# Reviewing a minibinder against a Vibrionaceae GIY-YIG nuclease

## The starting interface

The starting design was an 84-residue minibinder modelled against a GIY-YIG nuclease family protein from Vibrionaceae. Every structure and outcome here is a prediction, with no measured affinity behind it.

Target: MSLVAQTLLHASVADEKVDVSDVNVSDAIWSVYLIRDVRQRLYCGVTTNVARRFAEHQQGKIGAKALKGQGPLMLAWHQPIGDKRLAMQLEYRIKQLKKSQKEALVAKQCLLTDFANCRQLMSAAASG

Starting binder: QNLPDPDIFKDKEYLQNMLKHELDDLGIGSEEQREEVKKKIDEAKSPEEILEIAEKVLEENKDSPNYPEAKEILEFMKEEVRKQ

Here is the predicted structure of the unmutated complex.
């Protein structure tokens, strides 16, 4: 028996049945994102799959009303957050930023932690 | 304002704006249904009433491709409103 087979045996001991109906979205990594429209506005959202959600916005059928007909769209910025509570709190705080502050995120001239209201949230989540 | 209120999820105006945004963001319901629901949300008198309106429209649209994410968001909001 090879070393690889012995390593995989550690994983098999914890094998238990998982209820598939419970697993999907609740285990997902939540991300926040900014989409730029043709008028250079920045739309903020939160999702478990940035690529899928951006494609939906581009296609327009199940995309946000604010983005419908506003193409070409660009995924200007996104960041994985992890926890859904933290991601939704950050989405709210990012929506309240001035346009120049959102543009600074897009241009990578600042981080979320450079804004006091976001930093406080992220620090509290890390310690708790 | 330097720092936001830590209980922002209990604020009626926040919930109105957030849930109207998420309704459009996730494409829940027809455009006509969404506009009708937004008016009801604007007329609501409490966080609990806003959540009841949002839950009704979500459950009327279980076949939406974004129903699972919408459900997660709604359940989070309900938990936050019920705390403290």
């Amino acid at each position: 028996m090879s070393l690889v087979a012995q390593t995989l045996l550690h994983a098999s001991v914890a094998d238990e049945k998982v209820d598939v109906s419970d697993v999907n979205v609740s285990d997902a990594i939540w991300s926040v994102y900014l989409i730029r429209d043709v008028r250079q506005r920045l739309y903020c959202g939160v999702t478990t799959n940035v690529a899928r959600r951006f494609a939906e916005h581009q296609q327009g059928k199940i995309g946000a009303k604010a983005l419908k007909g506003q193409g070409p769209l660009m995924l200007a910025w996104h960041q994985p957050i992890g926890d859904k509570r933290l991601a939704m709190q950050l989405e709210y705080r990012i929506k309240q930023l001035k346009k120049s502050q959102k543009e600074a995120l897009v241009a990578k001239q600042c981080l979320l932690t450079d804004f006091a209201n976001c930093r406080q949230l992220m620090s509290a989540a890390a310690s708790g | 304002q330097n720092l936001p209120d830590p209980d922002i999820f209990k604020d009626k105006e926040y919930l109105q704006n957030m849930l109207k945004h998420e309704l459009d963001d996730l494409g829940i319901g027809s455009e006509e249904q969404r506009e009708e629901v937004k008016k009801k949300i604007d007329e609501a008198k409490s966080p609990e009433e806003i959540l009841e309106i949002a839950e009704k429209v979500l459950e009327e649209n279980k076949d939406s491709p974004n129903y699972p994410e919408a459900k997660e968001i709604l359940e989070f909001m309900k938990e936050e409103v019920r705390k403290q």

Binder helix 4 lay across target Trp30 and Met88, with glutamates reaching target Arg52, Lys84 and Arg85. From helix 1, Asp25 hydrogen-bonded to target Tyr33, Tyr43 and His57. The binder's N-terminal loop rested on the target helix carrying Gln89 and Tyr92.

Each design was made by editing the reference, the best binder so far, and was compared with it.

## Helices 1 and 4 and the neighbouring loops

Changing leucine 3 to isoleucine, glutamate 22 to arginine, aspartate 24 to glutamate and glutamate 72 to arginine put the design behind in the prediction. No reliable pose emerged. Binder Glu72 had packed against target Trp30 and formed a salt bridge with Lys84. Arginine may have repelled that lysine, outweighing any relief from removing binder Glu22 near target Glu91.

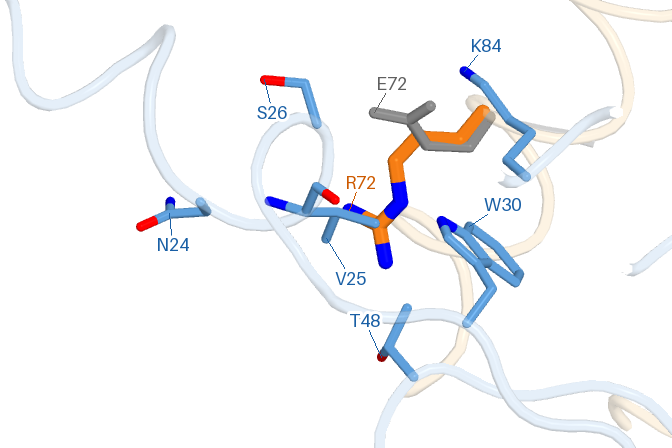
Glutamate 72 to arginine, overlaid on the reference pose near target Trp30 and Lys84, with the old side chain gray, the new orange and target residues blue. Throughout, dashed lines are the polar contacts of just the one model drawn; the text goes by what most predictions agree on, which may be fewer bonds.

Tyrosine 14 to leucine with glutamate 80 to leucine scored below the reference. Binder Tyr14 had leaned on target Tyr92, and Glu80 had paired with target Arg85. The model could not place this design confidently, but losing the ring, the charge or both plausibly hurt.

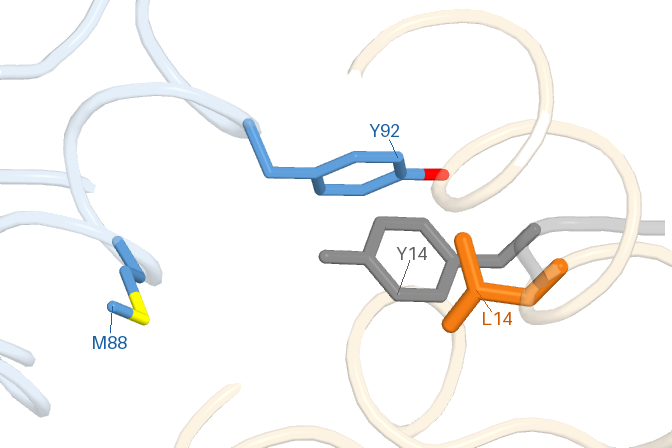
Tyrosine 14 to leucine, beside target Met88 and Tyr92.

A design combining aspartate 25 to phenylalanine and glutamate 72 to glutamine underperformed in silico, and its placement was uncertain. Phenylalanine cannot reproduce the aspartate's side-chain hydrogen bonds, and neutral glutamine cannot form a salt bridge with target Lys84. Either loss could have mattered.

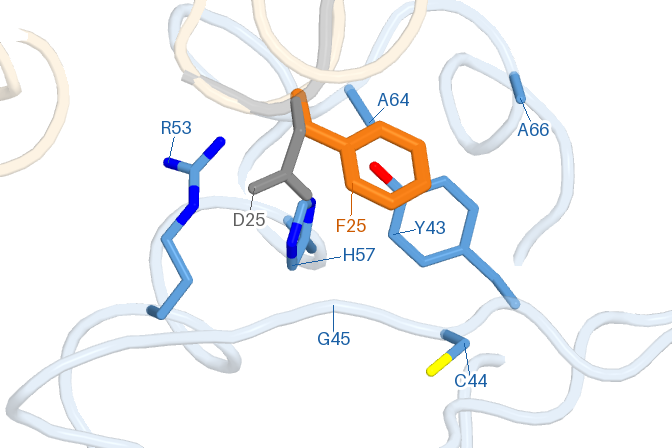
Aspartate 25 to phenylalanine, overlaid on the reference pose among target Tyr43, Arg53 and His57.

With leucine 3 to valine and glutamate 69 to leucine, the binder came out behind. Its Leu3 had touched target Gln120, while Glu69 had packed against target Trp30, hydrogen-bonded to Thr47 and Thr48, and paired with Arg52. No dependable pose was found, perhaps because leucine left those polar partners unsatisfied.

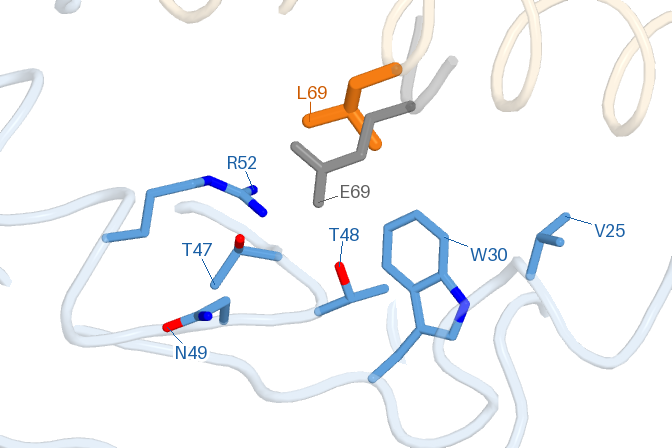
Glutamate 69 to leucine, near target Trp30, Thr47, Thr48 and Arg52.

Aspartate 24 to alanine plus glutamate 72 to leucine scored below the reference, without a settled pose. Alanine shortened a side chain that had rested on target Lys65. Leucine could in principle still cover target Trp30, but offered Lys84 no opposite charge.

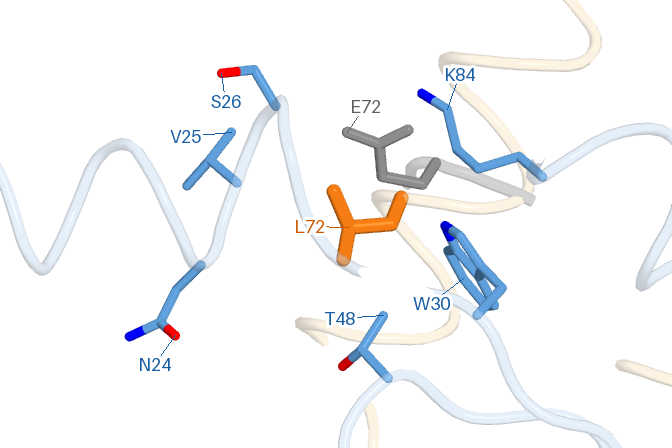
Glutamate 72 to leucine, beside target Trp30 and Lys84.

Together, aspartate 25 to glutamine, proline 65 to tryptophan, asparagine 66 to arginine and lysine 83 to glutamate underperformed in silico. The new contacts were unresolved. Binder Pro65 had met target Ile62, and Asn66 had hydrogen-bonded to target Arg52 and Glu56. Bulkier residues there, or an overlong Gln25, may have outweighed the more suitable charge beside target Arg85.

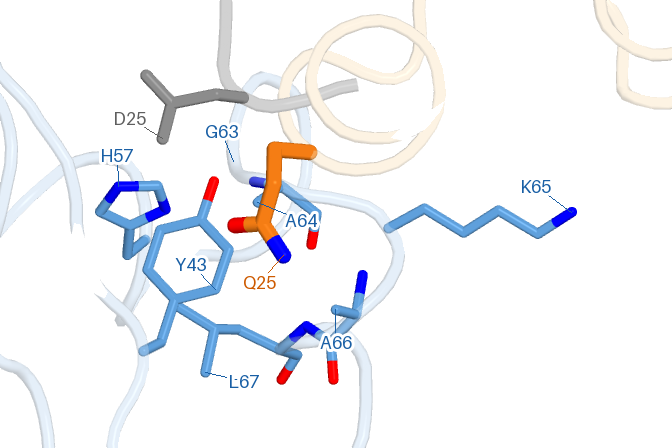
Aspartate 25 to glutamine, overlaid on the reference pose near target Tyr43, His57 and Ala64.

The design with glutamate 69 to threonine, glutamate 72 to serine and glutamate 80 to tyrosine came out far behind in the prediction. It had no convincing pose. These edits removed helix 4's acidic partners for target Arg52, Lys84 and Arg85, suggesting that charge pairing helped position the helix.

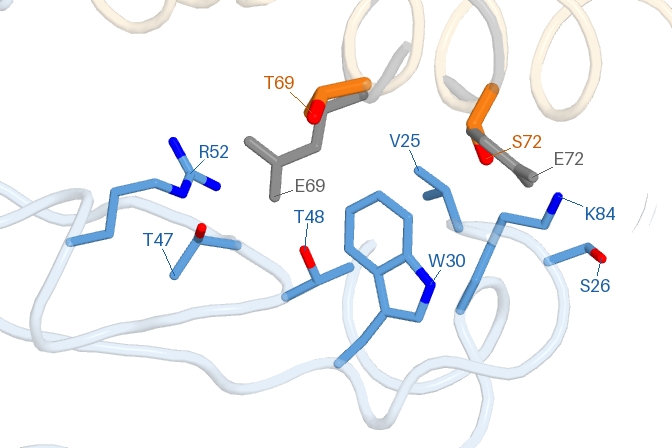
Glutamate 69 to threonine and glutamate 72 to serine, overlaid on the reference pose by target Trp30, Arg52 and Lys84.

Phenylalanine 9 to glutamine with isoleucine 73 to tyrosine scored far below the reference. Binder Phe9 had packed against target Gln89, and Ile73 against target Trp30 and Met88. Glutamine gave up hydrophobic surface and tyrosine may have crowded the patch, though the pose was too uncertain to tell.

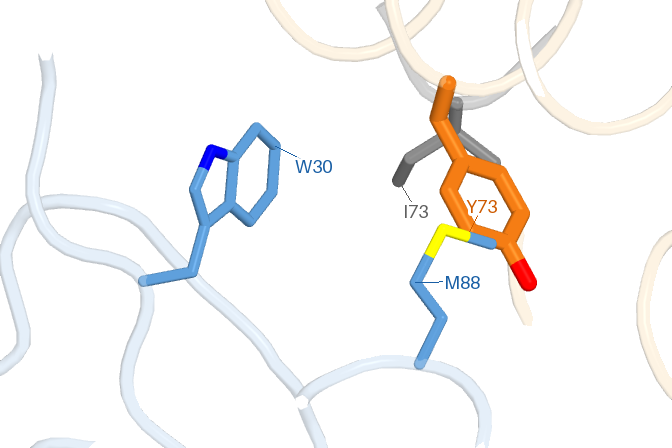
Isoleucine 73 to tyrosine, overlaid on the reference pose against target Trp30 and Met88.

## The polar site and the hydrophobic patch

Changing leucine 26 to glutamate, glutamate 31 to asparagine and phenylalanine 76 to lysine left the design far behind, with no trustworthy placement. Binder Leu26 had only grazed target Arg53 and Ile62, while Glu31 had paired with target Lys68. Binder Phe76 had covered target Arg85 and Met88, where lysine probably traded packing for repulsion.

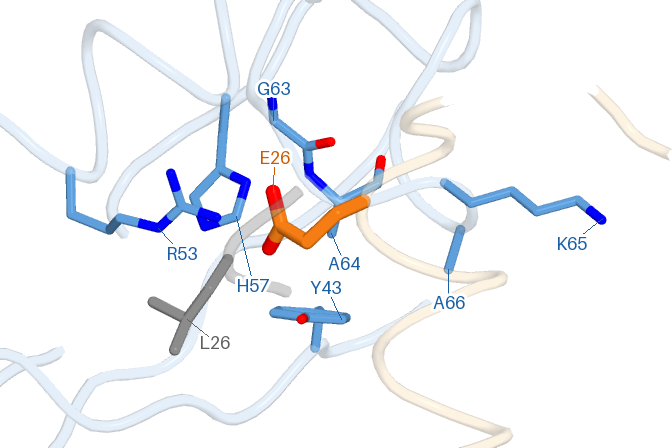
Leucine 26 to glutamate, overlaid on the reference pose near target Arg53, His57 and Gly63.

Aspartate 25 to asparagine with glutamate 72 to aspartate outperformed the reference in silico, and both edits were carried forward. Binder Asn25 kept the hydrogen bonds to target Tyr33, Tyr43 and Arg53, lost His57, packed against Gly45 and bonded to the Val46 backbone. Its amide can donate as well as accept hydrogen bonds, which may have suited this polar site. Binder Asp72 left target Trp30 but retained the Lys84 salt bridge.

Elsewhere, binder Met18 reached target Tyr92 and binder Arg34 bonded to the target's Gly63 backbone. Neither edit could be credited alone.

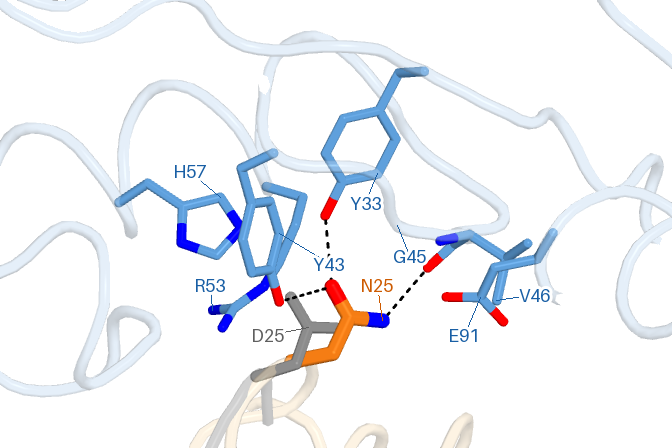
Aspartate 25 to asparagine, among target Tyr33, Tyr43, Gly45 and Val46.

Tyrosine 14 to lysine and glutamate 80 to lysine together scored far below this new reference. The binder could not be placed reliably. It had lost a ring facing target Tyr92, and a likely repulsion replaced its salt bridge with target Arg85.

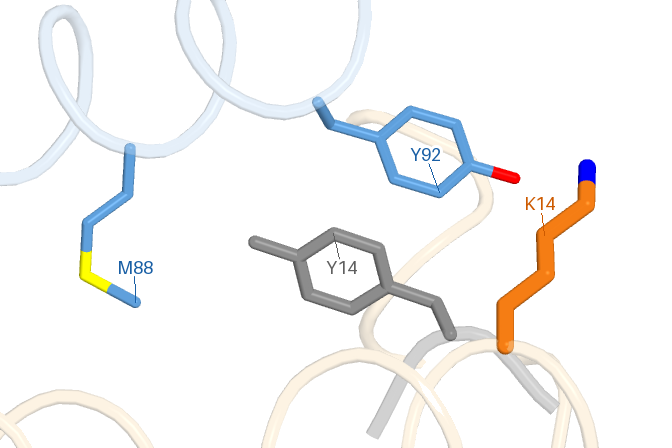
Tyrosine 14 to lysine, near target Met88 and Tyr92.

A design carrying methionine 18 to glutamate, arginine 34 to proline, isoleucine 73 to arginine and phenylalanine 76 to methionine underperformed heavily in silico. With no firm pose, several causes remained plausible. Binder Glu18 put an acid where methionine had met target Glu91, and proline could have disrupted helix 2. Binder Arg73 brought charge to the target's Trp30 and Met88 patch, while Met76 withdrew a ring from it.

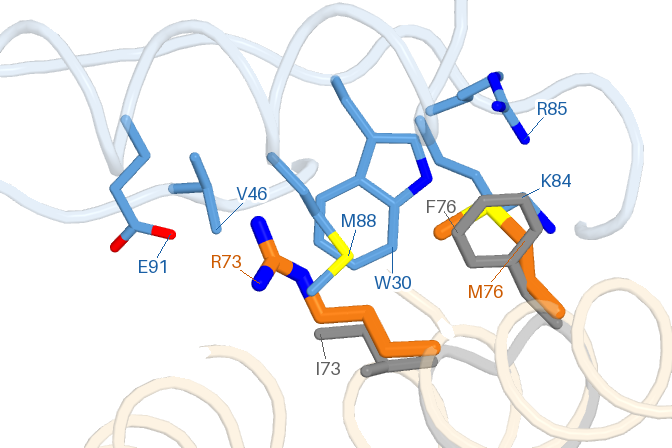
Phenylalanine 76 to methionine and isoleucine 73 to arginine, overlaid on the reference pose by target Trp30, Arg85 and Met88.

## The scaffold and the interface rim

With glutamate 55 to serine, valine 57 to leucine and glutamate 79 to lysine, the design came out ahead in the prediction and became the reference. None of these positions touched the target consistently, before or after. Binder Phe9 gained packing against target Met88, as did binder Glu31 against target Lys65. The scaffold may have shifted subtly, but direct contacts did not explain the result.

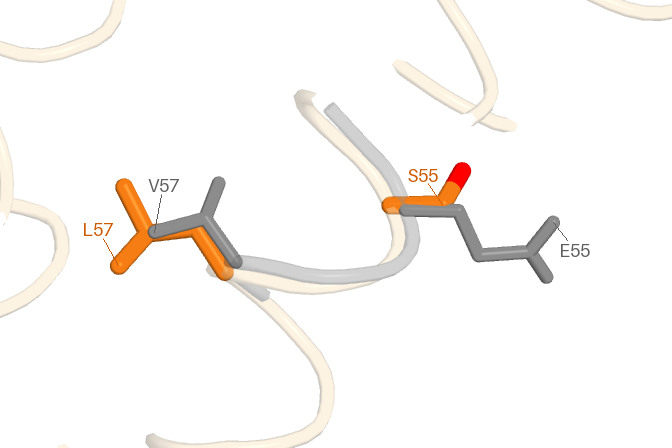
Glutamate 55 to serine and valine 57 to leucine, with no target residue close enough to draw.

Leucine 26 to glutamate, glutamate 31 to leucine and glutamate 80 to glutamine sent the design far below the reference. Its pose was unresolved. The acids paired with target Lys68 and Arg85 were gone, and a charge replaced the leucine that had brushed target Val46 and Arg53. Both designs containing Glu26 fared very poorly, but neither isolated it.

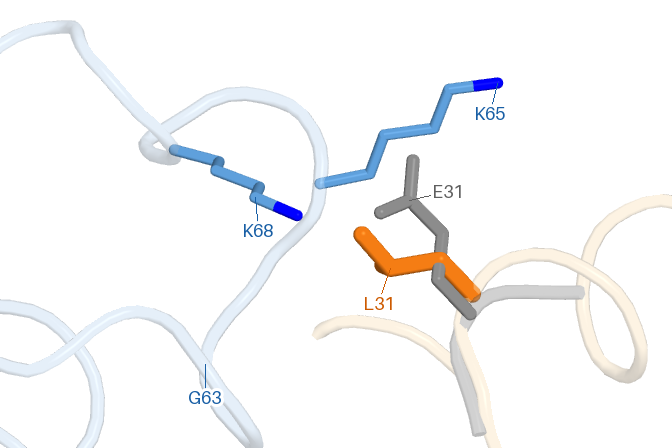
Glutamate 31 to leucine, near target Gly63, Lys65 and Lys68.

## Around target Met88 and Tyr92

Methionine 18 to phenylalanine with isoleucine 73 to methionine scored above the reference, and both edits were kept. Binder residue 18 moved from target Glu91, Tyr92 and Lys95 to Val46, a natural hydrophobic partner for a ring. Binder Met73 still met target Trp30 and Met88. Being flexible and nonpolar, it perhaps fitted more easily than tyrosine or arginine.

Binder Asp24 and Asn25 gained hydrogen bonds to the target backbone at Gly63 and Ala64, respectively. Meanwhile, binder His21 lost contact with target Tyr43, Cys44 and Glu91, suggesting that helix 1 had resettled.

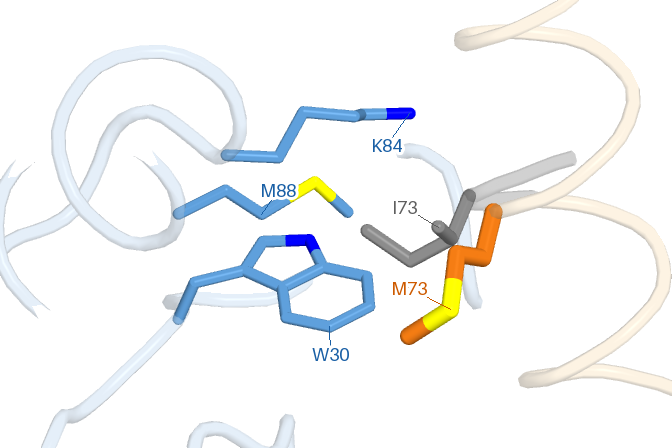
Isoleucine 73 to methionine, beside target Trp30, Lys84 and Met88.

Combining aspartate 5 to proline, isoleucine 8 to leucine, valine 37 to alanine and methionine 77 to leucine outperformed the reference in silico, and all were retained. Binder Pro5, like the aspartate, only skimmed target Arg93, but also brushed Gln89 and Leu121 and may have stiffened the binder's loop. Binder Leu8 kept the packing against target Gln89 and Tyr92, while position 37 remained without a lasting target contact.

Binder Leu77 restored a contact with target Met88 that Met77 had by then lost. Binder Phe18 also reached that methionine as Met73 left it. This repacking may have helped, though no edit was tested alone.

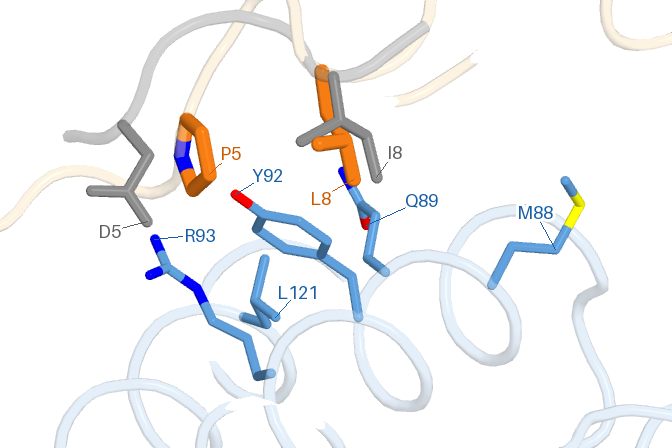
Isoleucine 8 to leucine and aspartate 5 to proline, near target Gln89, Tyr92, Arg93 and Leu121.

## The whole interface

That design was the best overall, far ahead of the start in the prediction.

Final binder: QNLPPPDLFKDKEYLQNFLKHELDNLGIGSEEQREEAKKKIDEAKSPEEILEIASKLLEENKDSPNYPEAKDMLEFLKKEVRKQ

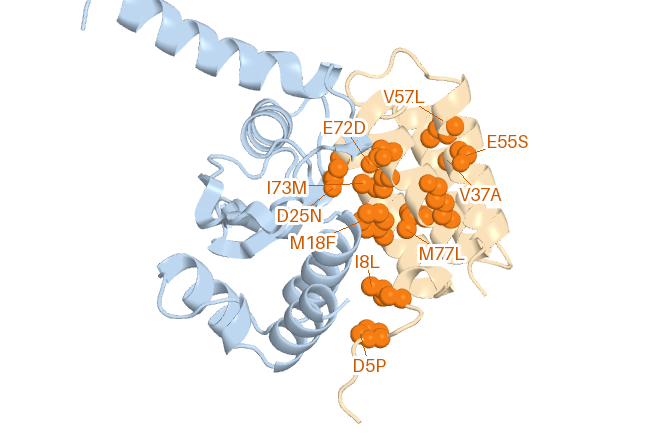
The final complex, with the target pale blue, the binder pale orange and side chains that differ from the start as orange spheres.

The predictions favored hydrophobic cover over target Trp30, Val46, Met88 and Tyr92, supplied by binder Leu8, Phe9, Tyr14, Phe18, Met73, Phe76 and Leu77. Alongside it, they favored acids at binder positions 69, 72 and 80, which finally paired with target Arg53, Lys84 and Arg85, respectively. At binder position 25 they preferred a short polar side chain, with asparagine ending up bonded to target Tyr43 and the Ala64 backbone.

Because edits always came in groups, these preferences remained inferences. The predictions argued against stripping or reversing those helix 4 acids, enlarging residue 25, or putting charge at binder positions 14, 18, 26, 73 and 76.